# Antibody recognition of a DUF4160 domain-containing protein

The target was a DUF4160 domain-containing protein from Butyrivibrio proteoclasticus.

Target sequence: MPSFPNLLGFKIFIWSNEGCPLEPAHIHVTDNIPSKNATKFWILSNGKVELASNGSHLSEKDLSRLKRALEDYTDVYVAKWEAYHNVKATFHDKMN

Starting antibody Fv, with heavy and light chains each numbered sequentially: VH: QVQLVESGGGLVKPGGSLRLSCVSSGFTLNIPVISWVRQAPGGGLEWVANIDGEPGTTYYVDSVKGRFTSSRDNTKNSLFLQLNSLRAEDTGIYYCTRLGFFTANWGQGTLVTVSS VL: DVVLTQSPLSLPVILGQPASISCRSSQSLVNSFGYNLLNWFQQRPGQSPRRLIYKASNRASGVPERFSGSGSGTDFTLEISRVEAEDVGIYYCMQNVQDPWTFGQGTKVEIK

All structures and binding effects described here were computed, and would need experiments to confirm them.

## Design 1: heavy I to V at position 31, light F to L at position 33

The starting antibody, the initial reference, received two replacements: I to V at heavy position 31, in CDR-H1, and F to L at light position 33, in CDR-L1. Heavy I31 had rested against target P5, Y73 and V76, and light F33 against target E82, N86 and V87. In the prediction, the variant seemed to bind less strongly than the reference, and it was set aside.

The antibody adopted a different pose. Heavy V31 retained only target Y73, while light L33 lay against target S45, V78 and F91. The smaller side chains may have supported the original arrangement less well, but their effects could not be separated here.

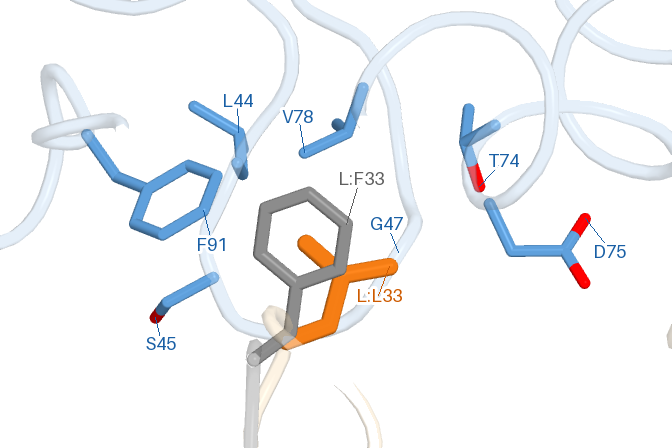
Light F to L at position 33, with the old binder laid onto the new pose, the old side chain in gray, the new in orange, and target residues including S45, V78 and F91 in blue. Each close-up shows one of several predicted models, with close polar atoms joined by dashes; some don't hold up in repeat predictions, and the text doesn't count them.

## Design 2: heavy T to L at position 28

The replacement was T to L at heavy position 28, a CDR-H1 residue that made a backbone hydrogen bond with target Y73. Predicted binding improved, and this design became the reference.

Heavy L28 kept the same hydrogen bond, so the contacts offered no clear explanation. Leucine may have been a better nonpolar neighbor for the tyrosine ring than the small, polar threonine.

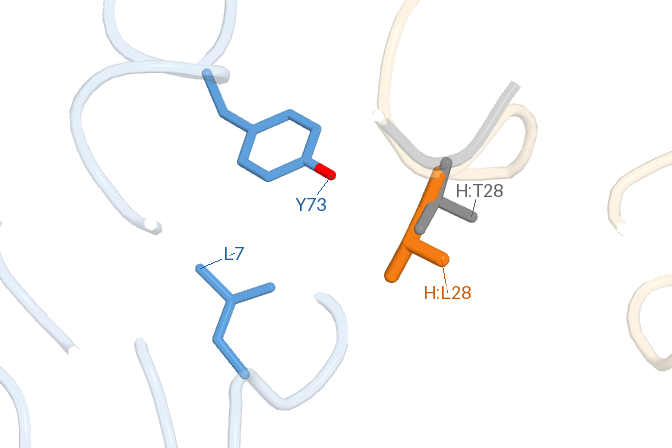
Heavy T to L at position 28, beside target L7 and Y73.

## Design 3: heavy G to V at position 26

This design made the replacement G to V at heavy position 26, in CDR-H1, where glycine had only grazed target D72. With valine in place, the modelled antibody appeared to match the reference, which was retained.

Heavy V26 brushed target Y73. New backbone hydrogen bonds joined heavy Q1 to target D72 and heavy F101 to target D75, and heavy N30 settled against target Y73. However, heavy L28 lost its hydrogen bond, and heavy I31 drew away from target P5 and Y73. The gains and losses plausibly cancelled.

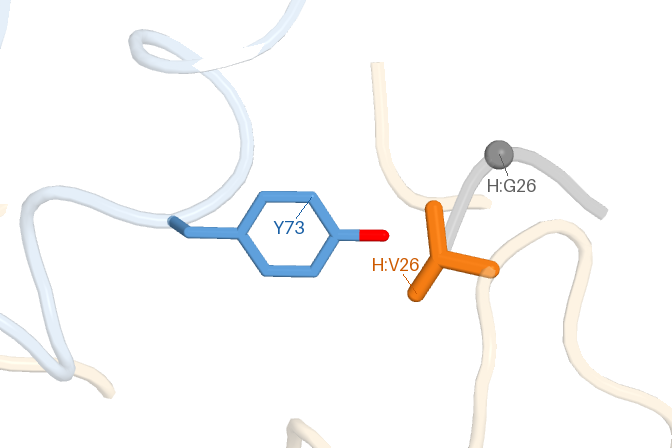
Heavy G to V at position 26, near target Y73, with the old binder laid onto the new pose.

## Design 4: heavy I to V at position 31

Here I to V at heavy position 31 was made alone, removing one carbon from a side chain that touched target P5, Y73 and V76. From the prediction, one would have expected the variant to bind far more weakly than the reference, and it was dropped.

Heavy V31 reached only target Y73. In this version of the loop, the extra length of isoleucine was probably needed to cover the nonpolar surface of target P5 and V76.

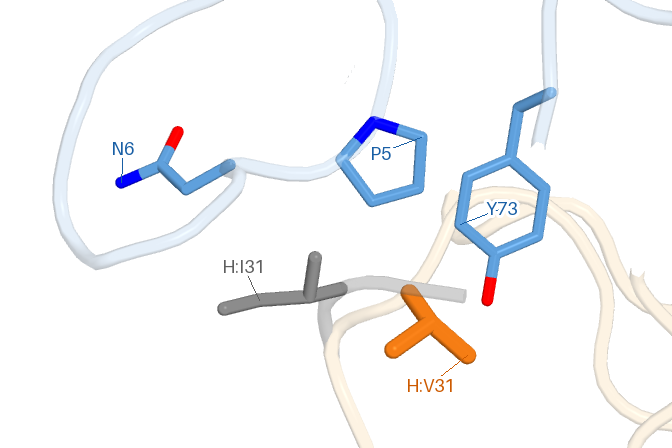
Heavy I to V at position 31, with target P5, N6 and Y73, and the old binder laid onto the new pose.

## Design 5: heavy E to D at position 54

The replacement E to D at heavy position 54 shortened a CDR-H2 residue that had no lasting contact with the target. Modelled in the complex, the variant was seemingly no different as a binder, and the reference stood.

Heavy D54 also stayed clear of the target. Keeping the same charge outside the interface presumably changed little.

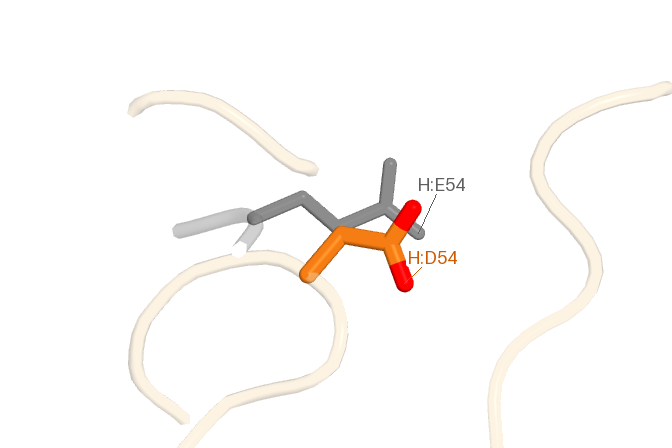
Heavy E to D at position 54, with no target residue near enough to draw.

## Design 6: light Y to N at position 35

The next replacement was Y to N at light position 35, in CDR-L1. The tyrosine had hydrogen-bonded to target E82 and lain against both that residue and target K88. The computed result was a far weaker binder than the reference, so tyrosine stayed.

The variant could not be placed reliably on the target, leaving its contacts unknown. Asparagine can form hydrogen bonds, but it probably lacked the reach to meet the glutamate and the broad face that a ring offers to long side chains.

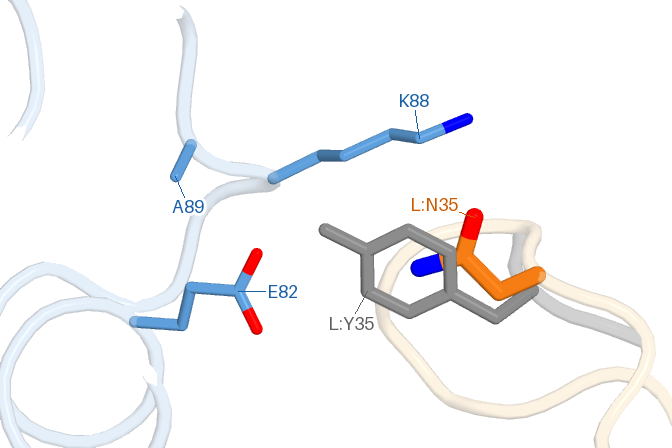
Light Y to N at position 35, with the variant laid onto the earlier pose beside target E82, K88 and A89.

## Design 7: heavy P to F at position 32, light F to L at position 33

This design combined P to F at heavy position 32, in CDR-H1, with F to L at light position 33. The proline had scarcely reached target Y73 and V76, whereas light F33 had rested on target E82, N86 and V87. The modelled variant seemed to bind more strongly than the reference, and both replacements were carried forward alongside heavy L28.

Heavy F32 now pressed against target Y73 and V76, and light L33 kept the partners of the old phenylalanine. In CDR-H3, heavy F101 and F102 gained backbone hydrogen bonds to target D75, and heavy F101 also met target E82. Heavy R98 lost its hydrogen bond to the backbone of target D72. Fuller coverage of the nonpolar patch by the new ring was a plausible cause, although neither replacement was tested alone.

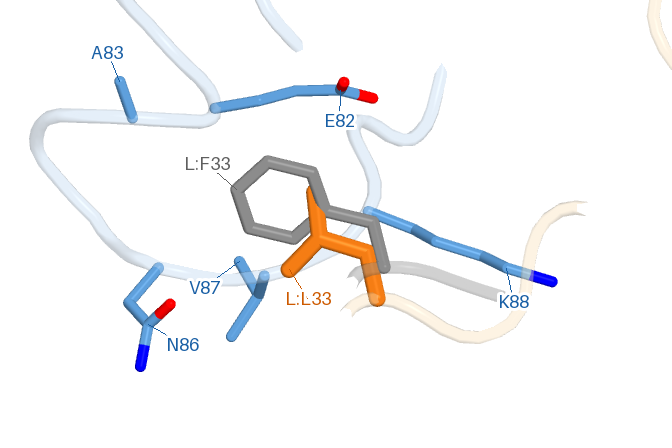
Light F to L at position 33, among target residues including E82, N86 and V87.

## Design 8: heavy G to S at position 26, heavy I to L at position 31

The replacement G to S at heavy position 26 accompanied I to L at heavy position 31. The glycine had skimmed target D72, and the isoleucine had touched target P5, Y73 and V76. Predicted binding held, and the reference was unchanged.

Heavy S26 remained at the edge of target D72. Heavy L31 kept target P5 and Y73 but lost V76, and heavy T103 lost a backbone hydrogen bond to target D75. Heavy F32, which also covered target V76 in the reference, may have made position 31 more tolerant.

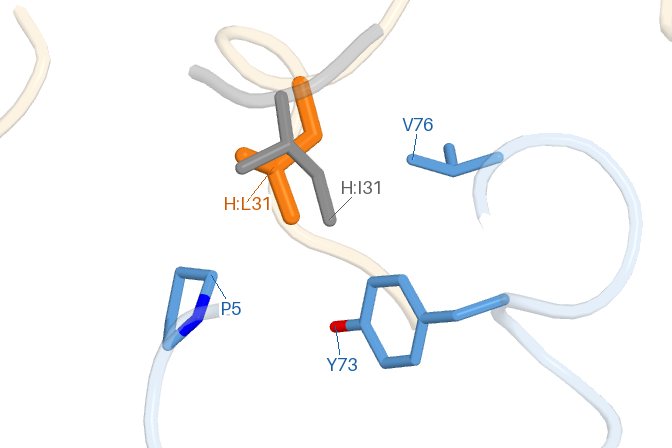
Heavy I to L at position 31, with target P5, Y73 and V76.

## Design 9: heavy F to V at position 27

The replacement F to V at heavy position 27 removed a CDR-H1 ring that had leaned on target Y73. With valine in place, the antibody appeared to equal the reference in predicted binding, and the replacement was not adopted.

Heavy V27 touched both target D72 and Y73, while heavy Q1 gained a backbone hydrogen bond to target D72. A smaller nonpolar side chain apparently sufficed, perhaps helped by these added contacts.

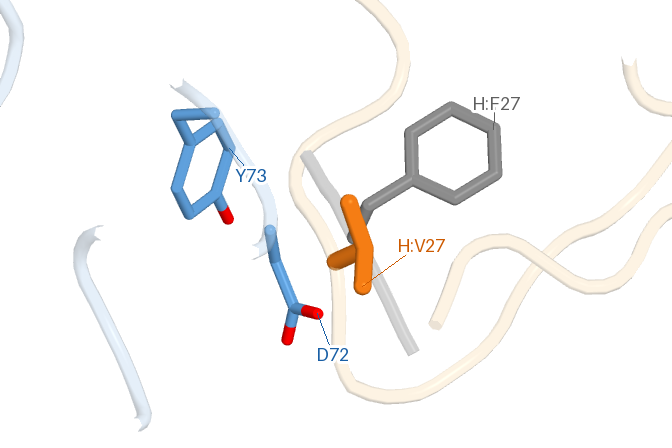
Heavy F to V at position 27, beside target D72 and Y73.

## Design 10: heavy F to Y at position 101

In CDR-H3, F to Y at heavy position 101 added a hydroxyl to a ring that lay against target D75, V78, E82 and F91. The old residue also made a backbone hydrogen bond to target D75. One would have expected the modelled variant to bind more tightly than the reference, and it became the new reference.

Heavy Y101 kept all those neighbors and formed a hydrogen bond to target E82, although its backbone bond to target D75 was no longer seen. The likely advantage was that tyrosine preserved the aromatic fit while offering a donor to the nearby carboxylate.

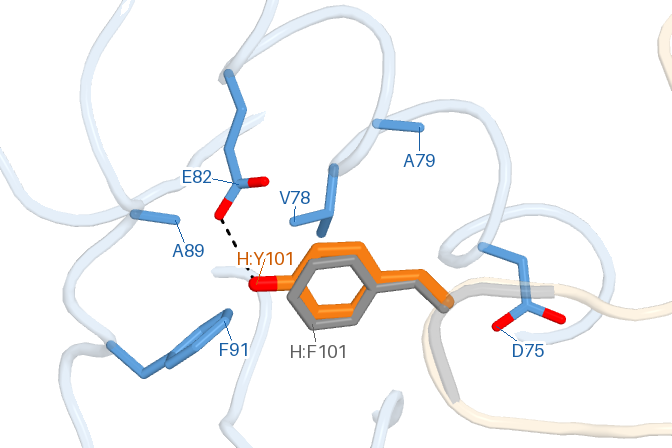
Heavy F to Y at position 101, among target residues including D75, V78, E82 and F91.

## Design 11: heavy I to V at position 31, light A to D at position 60

This design paired I to V at heavy position 31 with A to D at light position 60, in CDR-L2. The isoleucine had contacted target P5, Y73 and V76, while the alanine had no persistent target partner. Modelled with the target, the variant was seemingly a weaker binder, and neither replacement was kept.

Heavy V31 held on to target P5 and Y73 but lost V76, and light D60 made no stable contact. Either the reduced packing or the added charge could have been responsible.

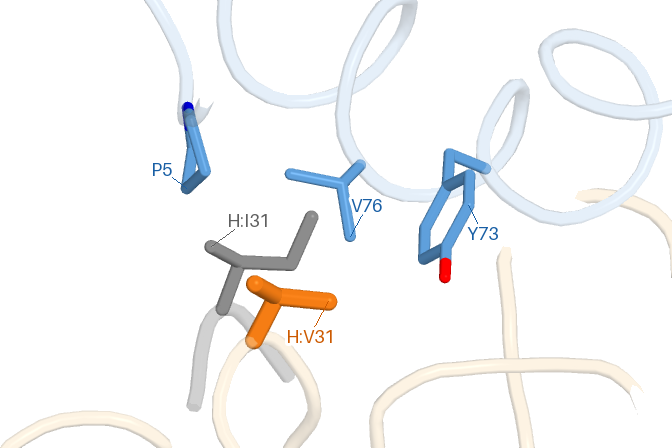
Heavy I to V at position 31, near target P5, Y73 and V76.

## Design 12: heavy P to T at position 55, light S to N at position 32

The replacements were P to T at heavy position 55, in CDR-H2, and S to N at light position 32, in CDR-L1. Neither old residue had consistently touched the target. The prediction was a binder comparable to the reference, which remained in place.

Heavy T55 stayed out of contact, and light N32 just reached target N86. Heavy E54 gained a salt bridge to target K80, and heavy Y101 met target A79. These additions brought no evident benefit, possibly because water competes well for polar groups at the rim of an interface.

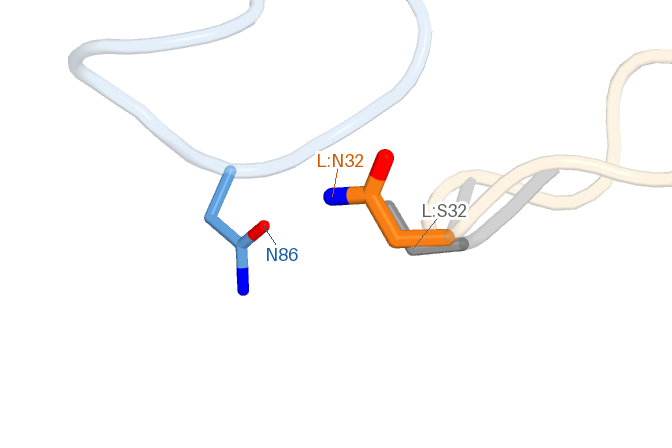
Light S to N at position 32, beside target N86.

## Design 13: heavy I to V at position 31

The single replacement I to V at heavy position 31 was now made in the reference from design 10, where isoleucine touched target P5, Y73 and V76. In the model, the variant seemed to bind about as strongly as the reference, and isoleucine was retained.

Heavy V31 lost target V76 but kept Y73 and, unlike in design 4, P5. A replacement that had carried a large predicted penalty was thus tolerated in new surroundings. Coverage of target V76 by heavy F32 was a reasonable explanation, though light L33 and heavy Y101 had also arrived in the meantime.

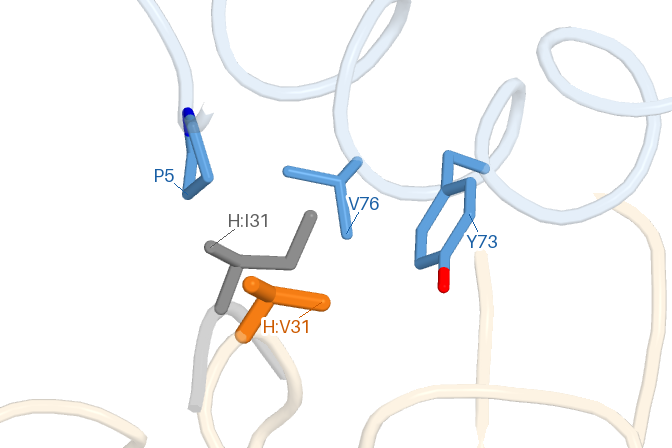
Heavy I to V at position 31, shown with target P5, Y73 and V76.

## Design 14: heavy N to G at position 30

The replacement N to G at heavy position 30 removed a CDR-H1 side chain that had no regular contact with the target. Computed binding held level, and the reference was kept.

Heavy G30 likewise found no partner, suggesting that the asparagine had contributed little despite its place in a binding loop.

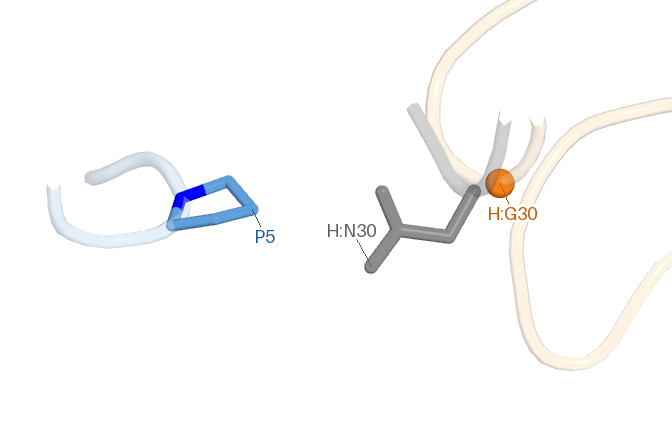
Heavy N to G at position 30, near target P5.

## Design 15: light A to D at position 60

The replacement A to D at light position 60 was made alone, at a residue with no sustained target contact. With aspartate in place, the antibody appeared to underperform the reference in predicted binding, and alanine stayed.

Light D60 remained off the interface, yet heavy L28 no longer rested against target Y73. The contacts did not explain this indirect effect, although extra negative charge may have been unfavorable toward an acidic site. Together with design 13, the result pointed to the aspartate as the likelier cause of the decline in design 11.

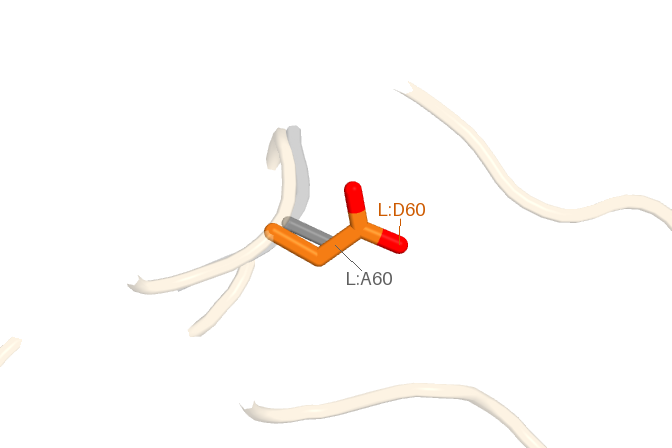
Light A to D at position 60, with no target residue close enough to show.

## The resulting antibody

The best design overall was design 10, which was predicted to bind far better than the starting antibody and had a confidently modelled interface. Its heavy chain carried T to L at position 28, P to F at position 32 and F to Y at position 101, and its light chain carried F to L at position 33.

Final sequences: VH: QVQLVESGGGLVKPGGSLRLSCVSSGFLLNIFVISWVRQAPGGGLEWVANIDGEPGTTYYVDSVKGRFTSSRDNTKNSLFLQLNSLRAEDTGIYYCTRLGYFTANWGQGTLVTVSS VL: DVVLTQSPLSLPVILGQPASISCRSSQSLVNSLGYNLLNWFQQRPGQSPRRLIYKASNRASGVPERFSGSGSGTDFTLEISRVEAEDVGIYYCMQNVQDPWTFGQGTKVEIK

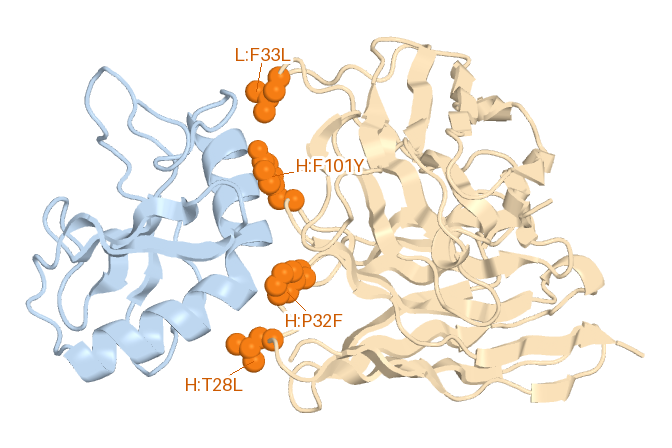
The whole final complex, with the target in pale blue, the antibody in pale orange and the side chains that differ from the start as orange spheres.

## What the predictions favored

Around target P5, Y73 and V76, the predictions favored a nonpolar CDR-H1 surface. Heavy F27, L28, I31 and F32 all gathered on target Y73, and the last two also covered target V76. Valine was tolerated at heavy position 27, and valine or leucine at heavy position 31 in designs that already carried heavy F32.

Around target D75, V78 and F91, the favored arrangement joined aromatic rings with polar partners. Heavy Y101 and F102 supplied the rings, while target D75 received a salt bridge from heavy R98 and hydrogen bonds from heavy T103 and the backbone of heavy F102. Of these heavy positions, only 101 was tested by replacement. Target E82 was best served by tyrosines, heavy Y101 and light Y35, each providing both packing and a hydrogen bond. Nearby, leucine sufficed at light position 33 against target E82, N86 and V87, and light G34 made a backbone hydrogen bond to target K88.

Replacements at the margins, at heavy positions 26, 30, 54 and 55 and light position 32, brought no predicted gain. The predictions argued against exchanging light Y35 for a short polar residue, shortening heavy I31 without a bulky neighbor to share its patch, and placing aspartate at light position 60.